A phenylalanine on one helix of the target, a RES domain-containing protein from Flavobacterium, lies against two helices of a 90-residue minibinder. Every structure here is predicted, and every change in binding reflects a model's assessment of the interface rather than a measurement.

The target sequence is: MLVYRLGNTRYSNELMVTGAKLFGGRWNNVGTACLYTAESRALALLEYTVNVNISDIPKILSFTVIEIPDTNILELDIQVLPPNWKDFPAPSSTKIFGTNLLNTADKPIIKIPSTIVQQEYNYILNPEHSESQLFKIVNIEDFIYDTRIKS

The starting binder is: SEKERKKRNEVLDDLEEFVKKNVDPEEREEFLKQIKLLRKFVKDPSMFVDLLEEFFRRLRRRGGVPPEILREFARRQKKKGFSKYFKLFE

Predicted structure:
């Protein structure tokens, strides 16, 4: 199956993984490696848009298209998530929760509802899982940010 | 070069001192951990610059540091010859 990440075209694949480890995210503490992806290009764009200041949006972005297995996915129901999982800024509870899942490393892929569109999913890839070699970048697609989205 | 790596390490040393002194206590430990991780990239100039710029964006958003204090830190670093690491501040 295919998953998508929007990011600065200058950033290498190593930088995308390093960025999440270095800075943390909603579902990982600083120091825990992962890669945030979305089920669609539209959702990846929304996830990017809510997490950047308009002045920091580069002129040239790229969608990274990643092929992942459609098996060995840890699917999480909303009922098992911390009650404050949608809070902004991201709460410590979700960072600890996701870090524990990543460190347990039961499945290489964690499927979690989007905080933006709860009927749609983000896929958190564990690059330190023994099956992480199954994650394959199959395309990199240039994207010019449309300023009507965020101006 | 080894000389450029030493400069990048010096920038991080100064940044670590700055974070200890100026960042809100509840965010301080996380930013110090980020600096520790940044040191692993002093051998890769382009990745170091990109990661350092992202660090500054997050520091501005979450560090609790008045903008004028952060701009003063940047000015001092530019006077030391580190201008290329502080282009985010003009």
């Amino acid at each position: 199956m295919l998953v998508y990440r929007l990011g600065n075209t200058r950033y290498s694949n190593e930088l995308m993984v390093t960025g999440a480890k270095l800075f943390g995210g909603r579902w990982n503490n600083v120091g825990t490696a992962c890669l945030y992806t979305a089920e669609s290009r539209a959702l990846a764009l929304l996830e990017y848009t809510v997490n950047v200041n308009i002045s920091d949006i580069p002129k040239i972005l790229s969608f990274t298209v990643i092929e992942i297995p459609d098996t060995n996915i840890l699917e999480l129901d909303i009922q098992v998530l911390p009650p404050n999982w949608k809070d902004f800024p991201a709460p410590s509870s979700t960072k600890i929760f996701g870090t524990n899942l990543l460190n347990t490393a039961d499945k290489p892929i964690i499927k979690i509802p989007s905080t933006i569109v709860q009927q749609e999913y983000n896929y958190i890839l564990n690059p330190e899982h023994s099956e992480s070699q199954l994650f394959k970048i199959v395309n990199i697609e240039d994207f010019i940010y449309d300023t009507r989205i965020k101006s | 070069s080894e000389k450029e790596r030493k400069k990048r390490n010096e920038v991080l040393d100064d940044l670590e001192e700055f974070v200890k002194k100026n960042v809100d206590p509840e965010e301080r430990e996380e930013f110090l951990k980020q600096i520790k991780l940044l040191r692993k990239f002093v051998k890769d100039p382009s990745m170091f610059v990109d990661l350092l710029e992202e660090f500054f964006r997050r520091l501005r958003r979450r560090g609790g540091v008045p903008p004028e204090i952060l701009r003063e830190f940047a000015r001092r670093q530019k006077k030391k010859g580190f201008s290329k690491y502080f282009k985010l501040f003009e």

That phenylalanine is target F23, met by binder helices 2 and 3. Residues belong to the binder unless marked as the target's. Each mutant is made from, and compared with, the best design so far, called the incumbent.

Q: What does Q34->Y do in helix 2?

A: Predicted affinity is far lower. Q34 rests against target F23 and V30, whereas the tyrosine mutant cannot be placed reliably on the target. A rigid aromatic ring may fit poorly where a slender, flexible side chain lay.

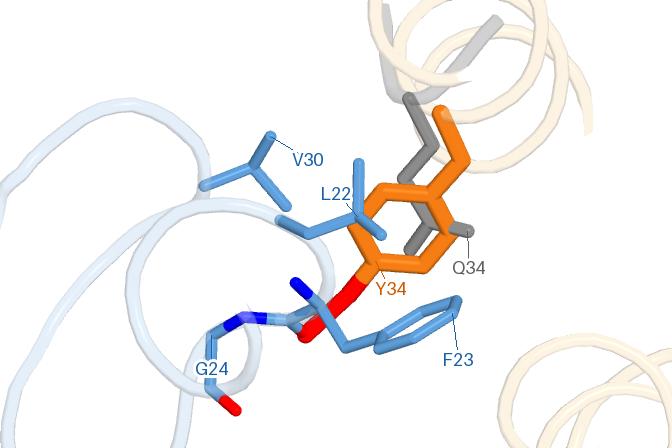
Q34->Y near target L22, F23 and V30, with the old side chain gray, the new one orange and target residues blue. These views use one predicted model apiece and draw its polar contacts as dashes; a bond that most other predictions lack is treated as absent in the text.

Q: How does E30->D/L37->I/E54->G fare?

A: It underperforms badly in silico, and its binding position is uncertain. Originally E30 touches target V30, L37 target L22, and E54 target F23. The edits shorten, rebranch and remove those side chains, respectively, and all favor helices less, so either packing or helix stability could suffer.

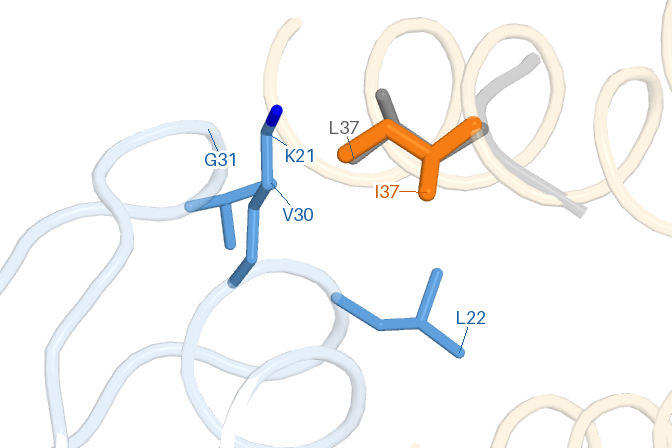
L37->I beside target K21, L22, V30 and G31.

Q: What about Q34->F/L38->W, both in helix 2?

A: Predicted affinity falls steeply. Q34's contacts with target F23 and V30, and L38's with target L22, give way to an uncertain arrangement. Two large rings may crowd this patch, which would agree with the tyrosine result, but their effects are not separated.

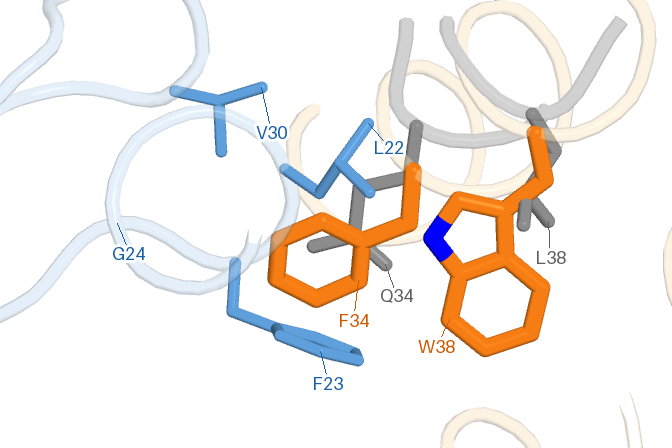
Q34->F/L38->W with target L22, F23, G24 and V30.

Q: What comes of D50->E/R57->K/A74->L?

A: It ties in silico, so the incumbent stays. In helix 3, position 50 trades a salt bridge with target R10 for a hydrogen bond to target Y11 and contact with target L15. K57 still touches target D56 but loses the salt bridge, and R58 loses its hydrogen bond to the target F23 backbone. Position 74, in helix 4, makes no lasting contact either way. Gains and losses may cancel.

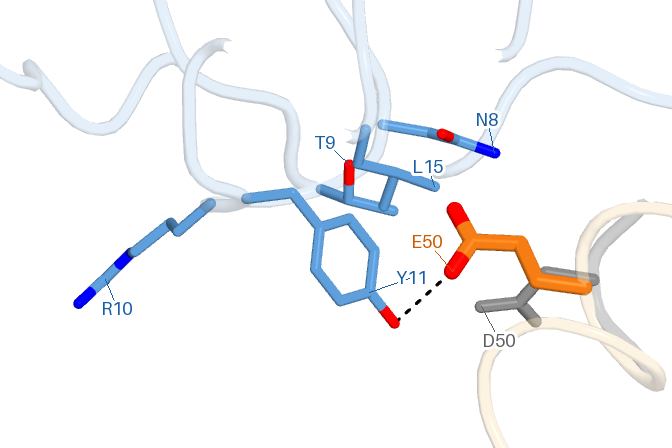
D50->E among target R10, Y11 and L15.

Q: And D50->M/F55->I/R61->L, along helix 3?

A: Predicted affinity is lower, with no dependable placement. The hydrophobic replacements cannot reproduce D50's salt bridge to target R10 or R61's hydrogen bond to the target N51 backbone, and the F55 ring that met target F23 is gone. Any of these losses could matter.

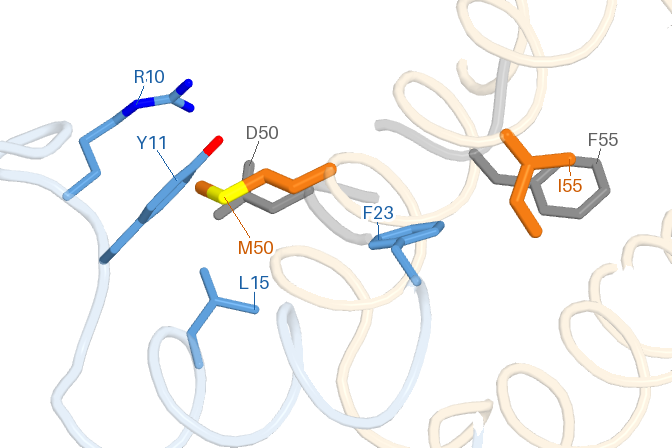
D50->M/F55->I with target R10, Y11, L15 and F23.

Q: How does Q34->E/E53->P/E54->Q compare?

A: This mutant greatly underperforms in silico. Q34 and E54 both lie against target F23 beforehand, while E53 has no stable partner; the new contacts are unresolved. A charge beside target F23 and V30 may be costly, and proline could disrupt helix 3 without touching the target.

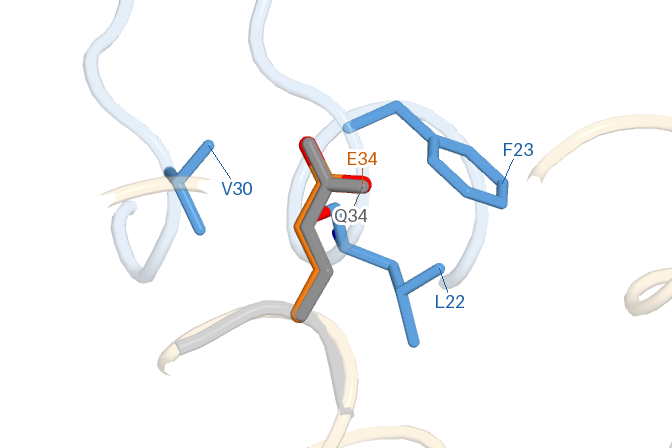
Q34->E, laid onto the earlier design's pose, near target L22, F23 and V30.

Q: What follows from F41->Y/E53->F/R60->L?

A: Predicted affinity is essentially unchanged, and the edits are dropped. In helix 2, Y41 keeps phenylalanine's contact with target T18 and adds a hydrogen bond to it. Neither F53 nor L60 engages the target steadily, while target D56 loses R60's faint touch and its packing with R57, perhaps offsetting the new bond.

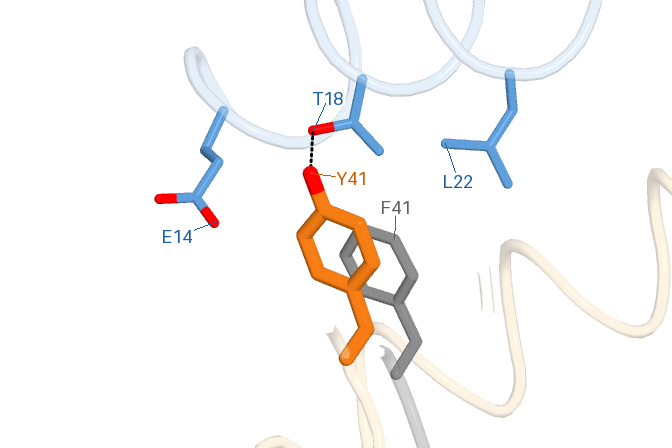
F41->Y beside target E14, T18 and L22.

Q: What does the charge reversal E30->R do in helix 2?

A: The mutant underperforms in silico. E30 leans on target V30, but with arginine the model settles on no convincing complex. Length or positive charge may be responsible; a contact with uncharged valine does not explain the preference.

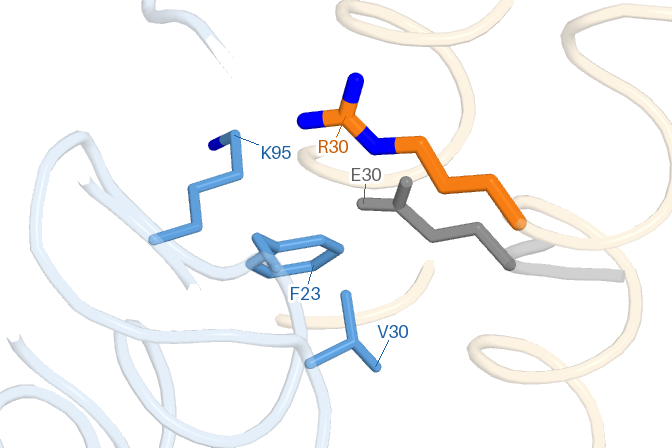
E30->R with target F23, V30 and K95.

Q: How does F41->L fare?

A: Predicted affinity is higher, and this mutant becomes the incumbent. Leucine preserves the contact with target T18, which M47 now reaches too, although R58 loses its hydrogen bond to the target F23 backbone. Removing the ring may let nearby side chains settle around the threonine, a change tyrosine would not offer.

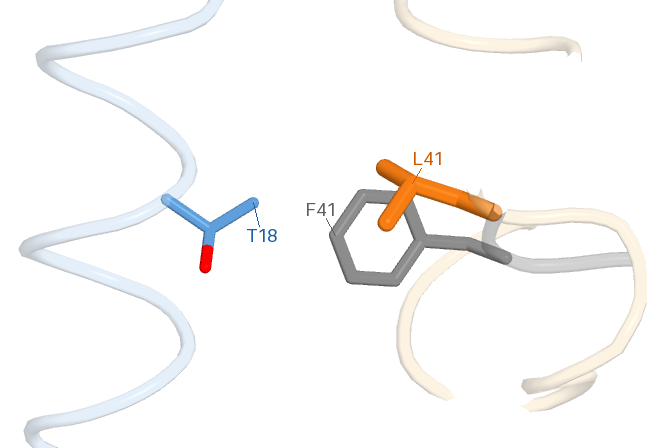
F41->L next to target T18.

Q: What happens with Q34->E/M47->K?

A: Predicted affinity is much lower, and the binder's placement is unclear. In the incumbent, Q34 meets target L22 and F23, while M47 in helix 3 meets target E14, L15 and T18. Both edits bring charge against partly hydrophobic surfaces, where shedding water is probably expensive.

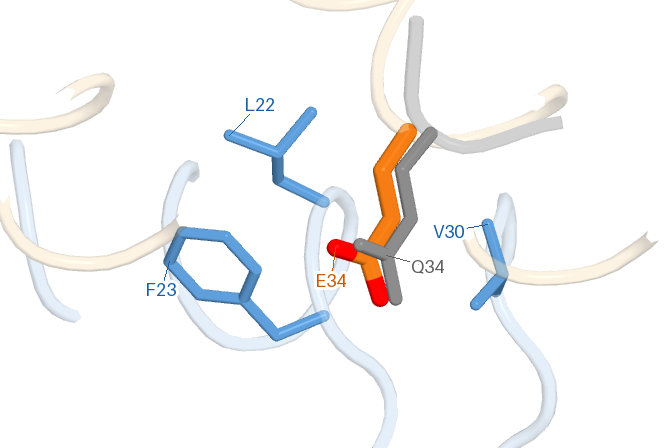
Q34->E facing target L22, F23 and V30.

Q: What is the effect of R58->Q in helix 3?

A: It performs about equally in silico and is not kept. Glutamine lies against target F23 as arginine does, suggesting that this contact needs no positive charge. Elsewhere, L41 shifts from target T18 to target K21, and E53 gains a salt bridge with target R10.

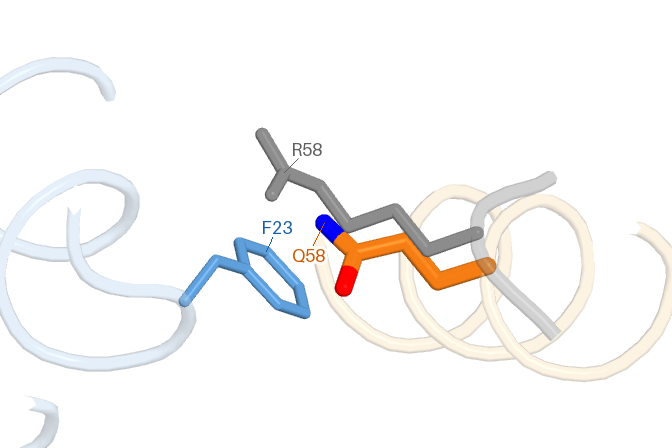
R58->Q alongside target F23.

Q: What about L51->I/R61->N, also in helix 3?

A: The pair underperforms in silico. Position 51 keeps target L15 and L22 but exchanges target T18 for target F23. R61 only grazes target N51 and N53, and its replacement grazes just the latter, so position 51 seems the likelier cause.

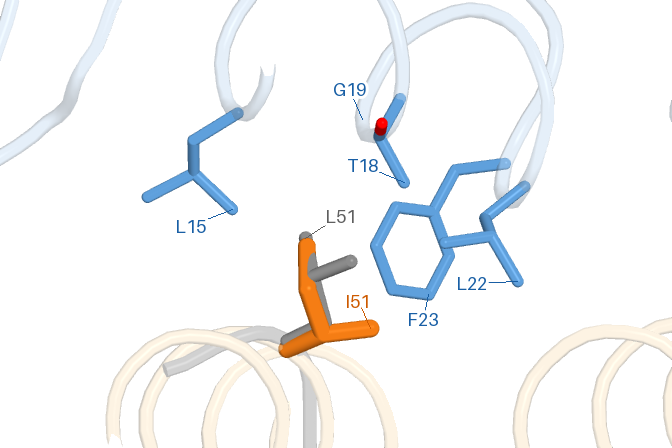
L51->I amid target L15, T18, L22 and F23.

Q: And L51->I alone?

A: Predicted affinity is again lower. The same exchange of target T18 for target F23 appears, and the decline needs no edit at position 61. Isoleucine matches leucine in size but branches nearer the backbone, which may suit this helix and its hydrophobic partners less well.

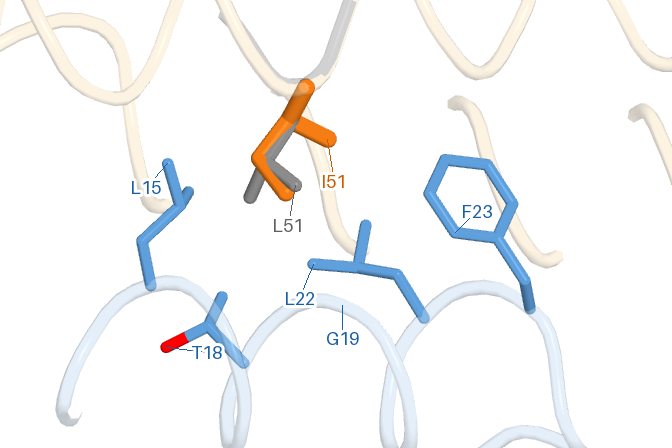
The single edit L51->I with target L15, T18, L22 and F23.

Q: Where does Q34->M/L51->F lead?

A: It outperforms the incumbent in silico, and both edits carry forward. Position 34 moves from target L22 and F23 to target F23 and V30. Position 51 keeps target L22 and exchanges target L15 and T18 for target F23. Around them, L41 gains target K21, and target Y11 gains contact with M47 and a hydrogen bond from D50. M47 leaves target E14 and T18, and F55 leaves target F23. Flexible, nonpolar methionine plausibly suits its patch, but neither edit is tested alone.

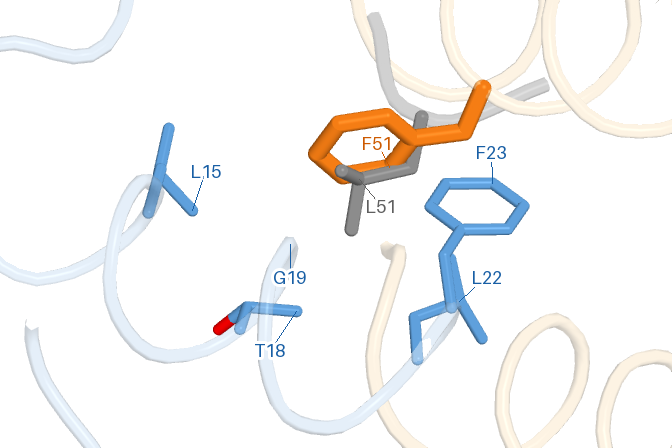
L51->F near target L15, T18, L22 and F23.

Q: How does M34->F/L41->V compare?

A: Predicted affinity drops sharply, leaving no trustworthy picture of the complex. M34 had contacted target F23 and V30, and L41 target T18 and K21. A ring at 34 again accompanies a large loss, though short, branched valine could also contribute.

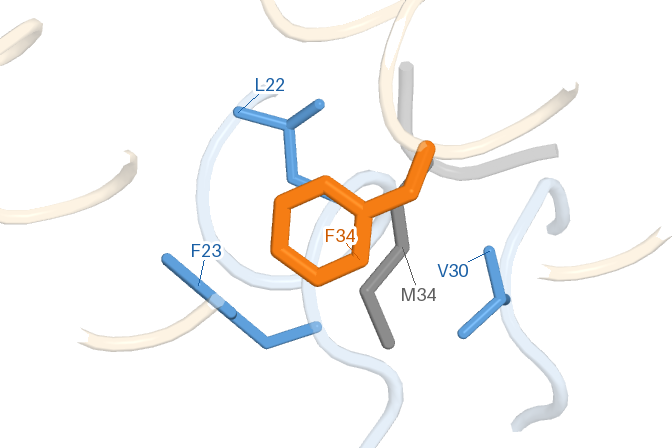
M34->F beside target L22, F23 and V30.

Q: What does E30->Y/L38->D/M47->W bring?

A: It underperforms by a wide margin in silico, and its contacts cannot be assigned. Aspartate puts charge where L38 met target L22. Bulky rings replace E30, beside target V30, and M47, beside target Y11 and L15. Buried charge and crowding are both possible causes.

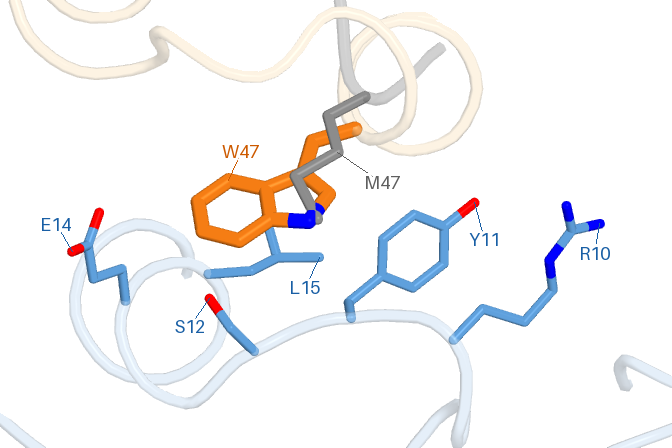
M47->W among target R10, Y11, E14 and L15.

Q: What results from E16->A/L41->D/F51->L?

A: Predicted affinity is higher, making this the new incumbent. D41 replaces leucine's packing against target T18 and K21 with a salt bridge to that lysine. The restored L51 touches target L22 and F23 just as F51 did, while M47 loses target L15. Position 16, in helix 1, has no persistent contact before or after. The charge pair is an appealing explanation, but the gain belongs to the three edits together.

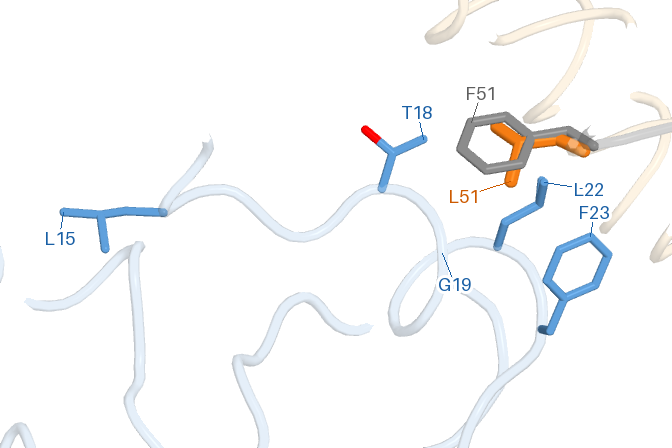
F51->L with target L15, T18, L22 and F23.

Q: How does M47->L/R57->Q/R58->T fare in helix 3?

A: It underperforms in silico. Position 47 shifts from target Y11 to target E14 and L15. Q57 touches target D56 without the salt bridge, which R60 takes over. T58 scarcely reaches target F23, where the incumbent's R58 both packs and hydrogen-bonds to the backbone. L51 also leaves target F23 for target L15 and T18, and L37 loses target K21. Thinner coverage of the phenylalanine may account for the decline.

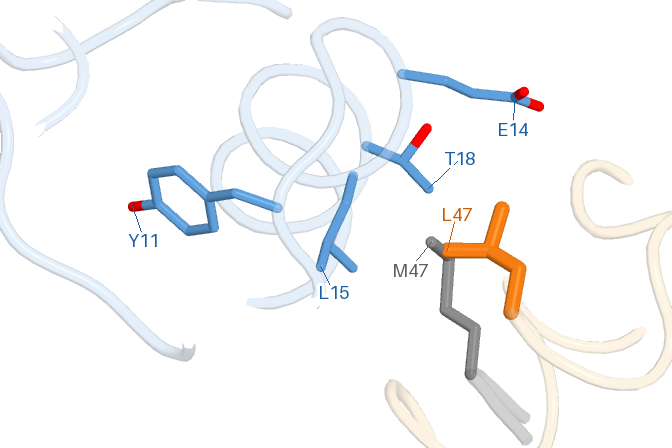
M47->L near target Y11, E14, L15 and T18.

The best design overall is the E16->A/L41->D/F51->L mutant: SEKERKKRNEVLDDLAEFVKKNVDPEEREEFLKMIKLLRKDVKDPSMFVDLLEEFFRRLRRRGGVPPEILREFARRQKKKGFSKYFKLFE

Its net changes from the start are E16->A/Q34->M/F41->D. Its predicted affinity is far higher than the starting binder's, and its interface is modelled with confidence.

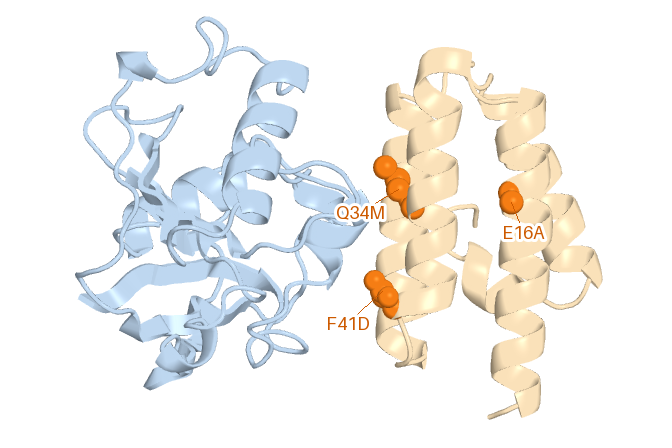
The whole final complex, with the target pale blue, the binder pale orange and side chains that differ from the start as orange spheres.

The predictions favor a binder that covers target L22, F23 and V30 with well-fitted side chains. In the best design, flexible, nonpolar M34 and leucines 37, 38 and 51 do this, supported by E30, K33, E54 and R58. Phenylalanine at 51 also appears in an improved mutant, and glutamine can stand in at 58.

Around that center, the favored design matches charges: D41 with target K21, D50 with target R10, and R57 with target D56. S46 hydrogen-bonds to target R10, while M47 and D50 meet target Y11. This rim seems more adaptable, since leucine also improves on phenylalanine at 41, and edits that preserve charge at 50 and 57 are tolerated together.

The clearest things to avoid are tyrosine at 34, arginine at 30 and isoleucine at 51, each of which lowers predicted affinity alone. With less certainty, the combined edits argue against phenylalanine or glutamate at 34, charge or great bulk at 38 and 47, and proline or glycine within helix 3.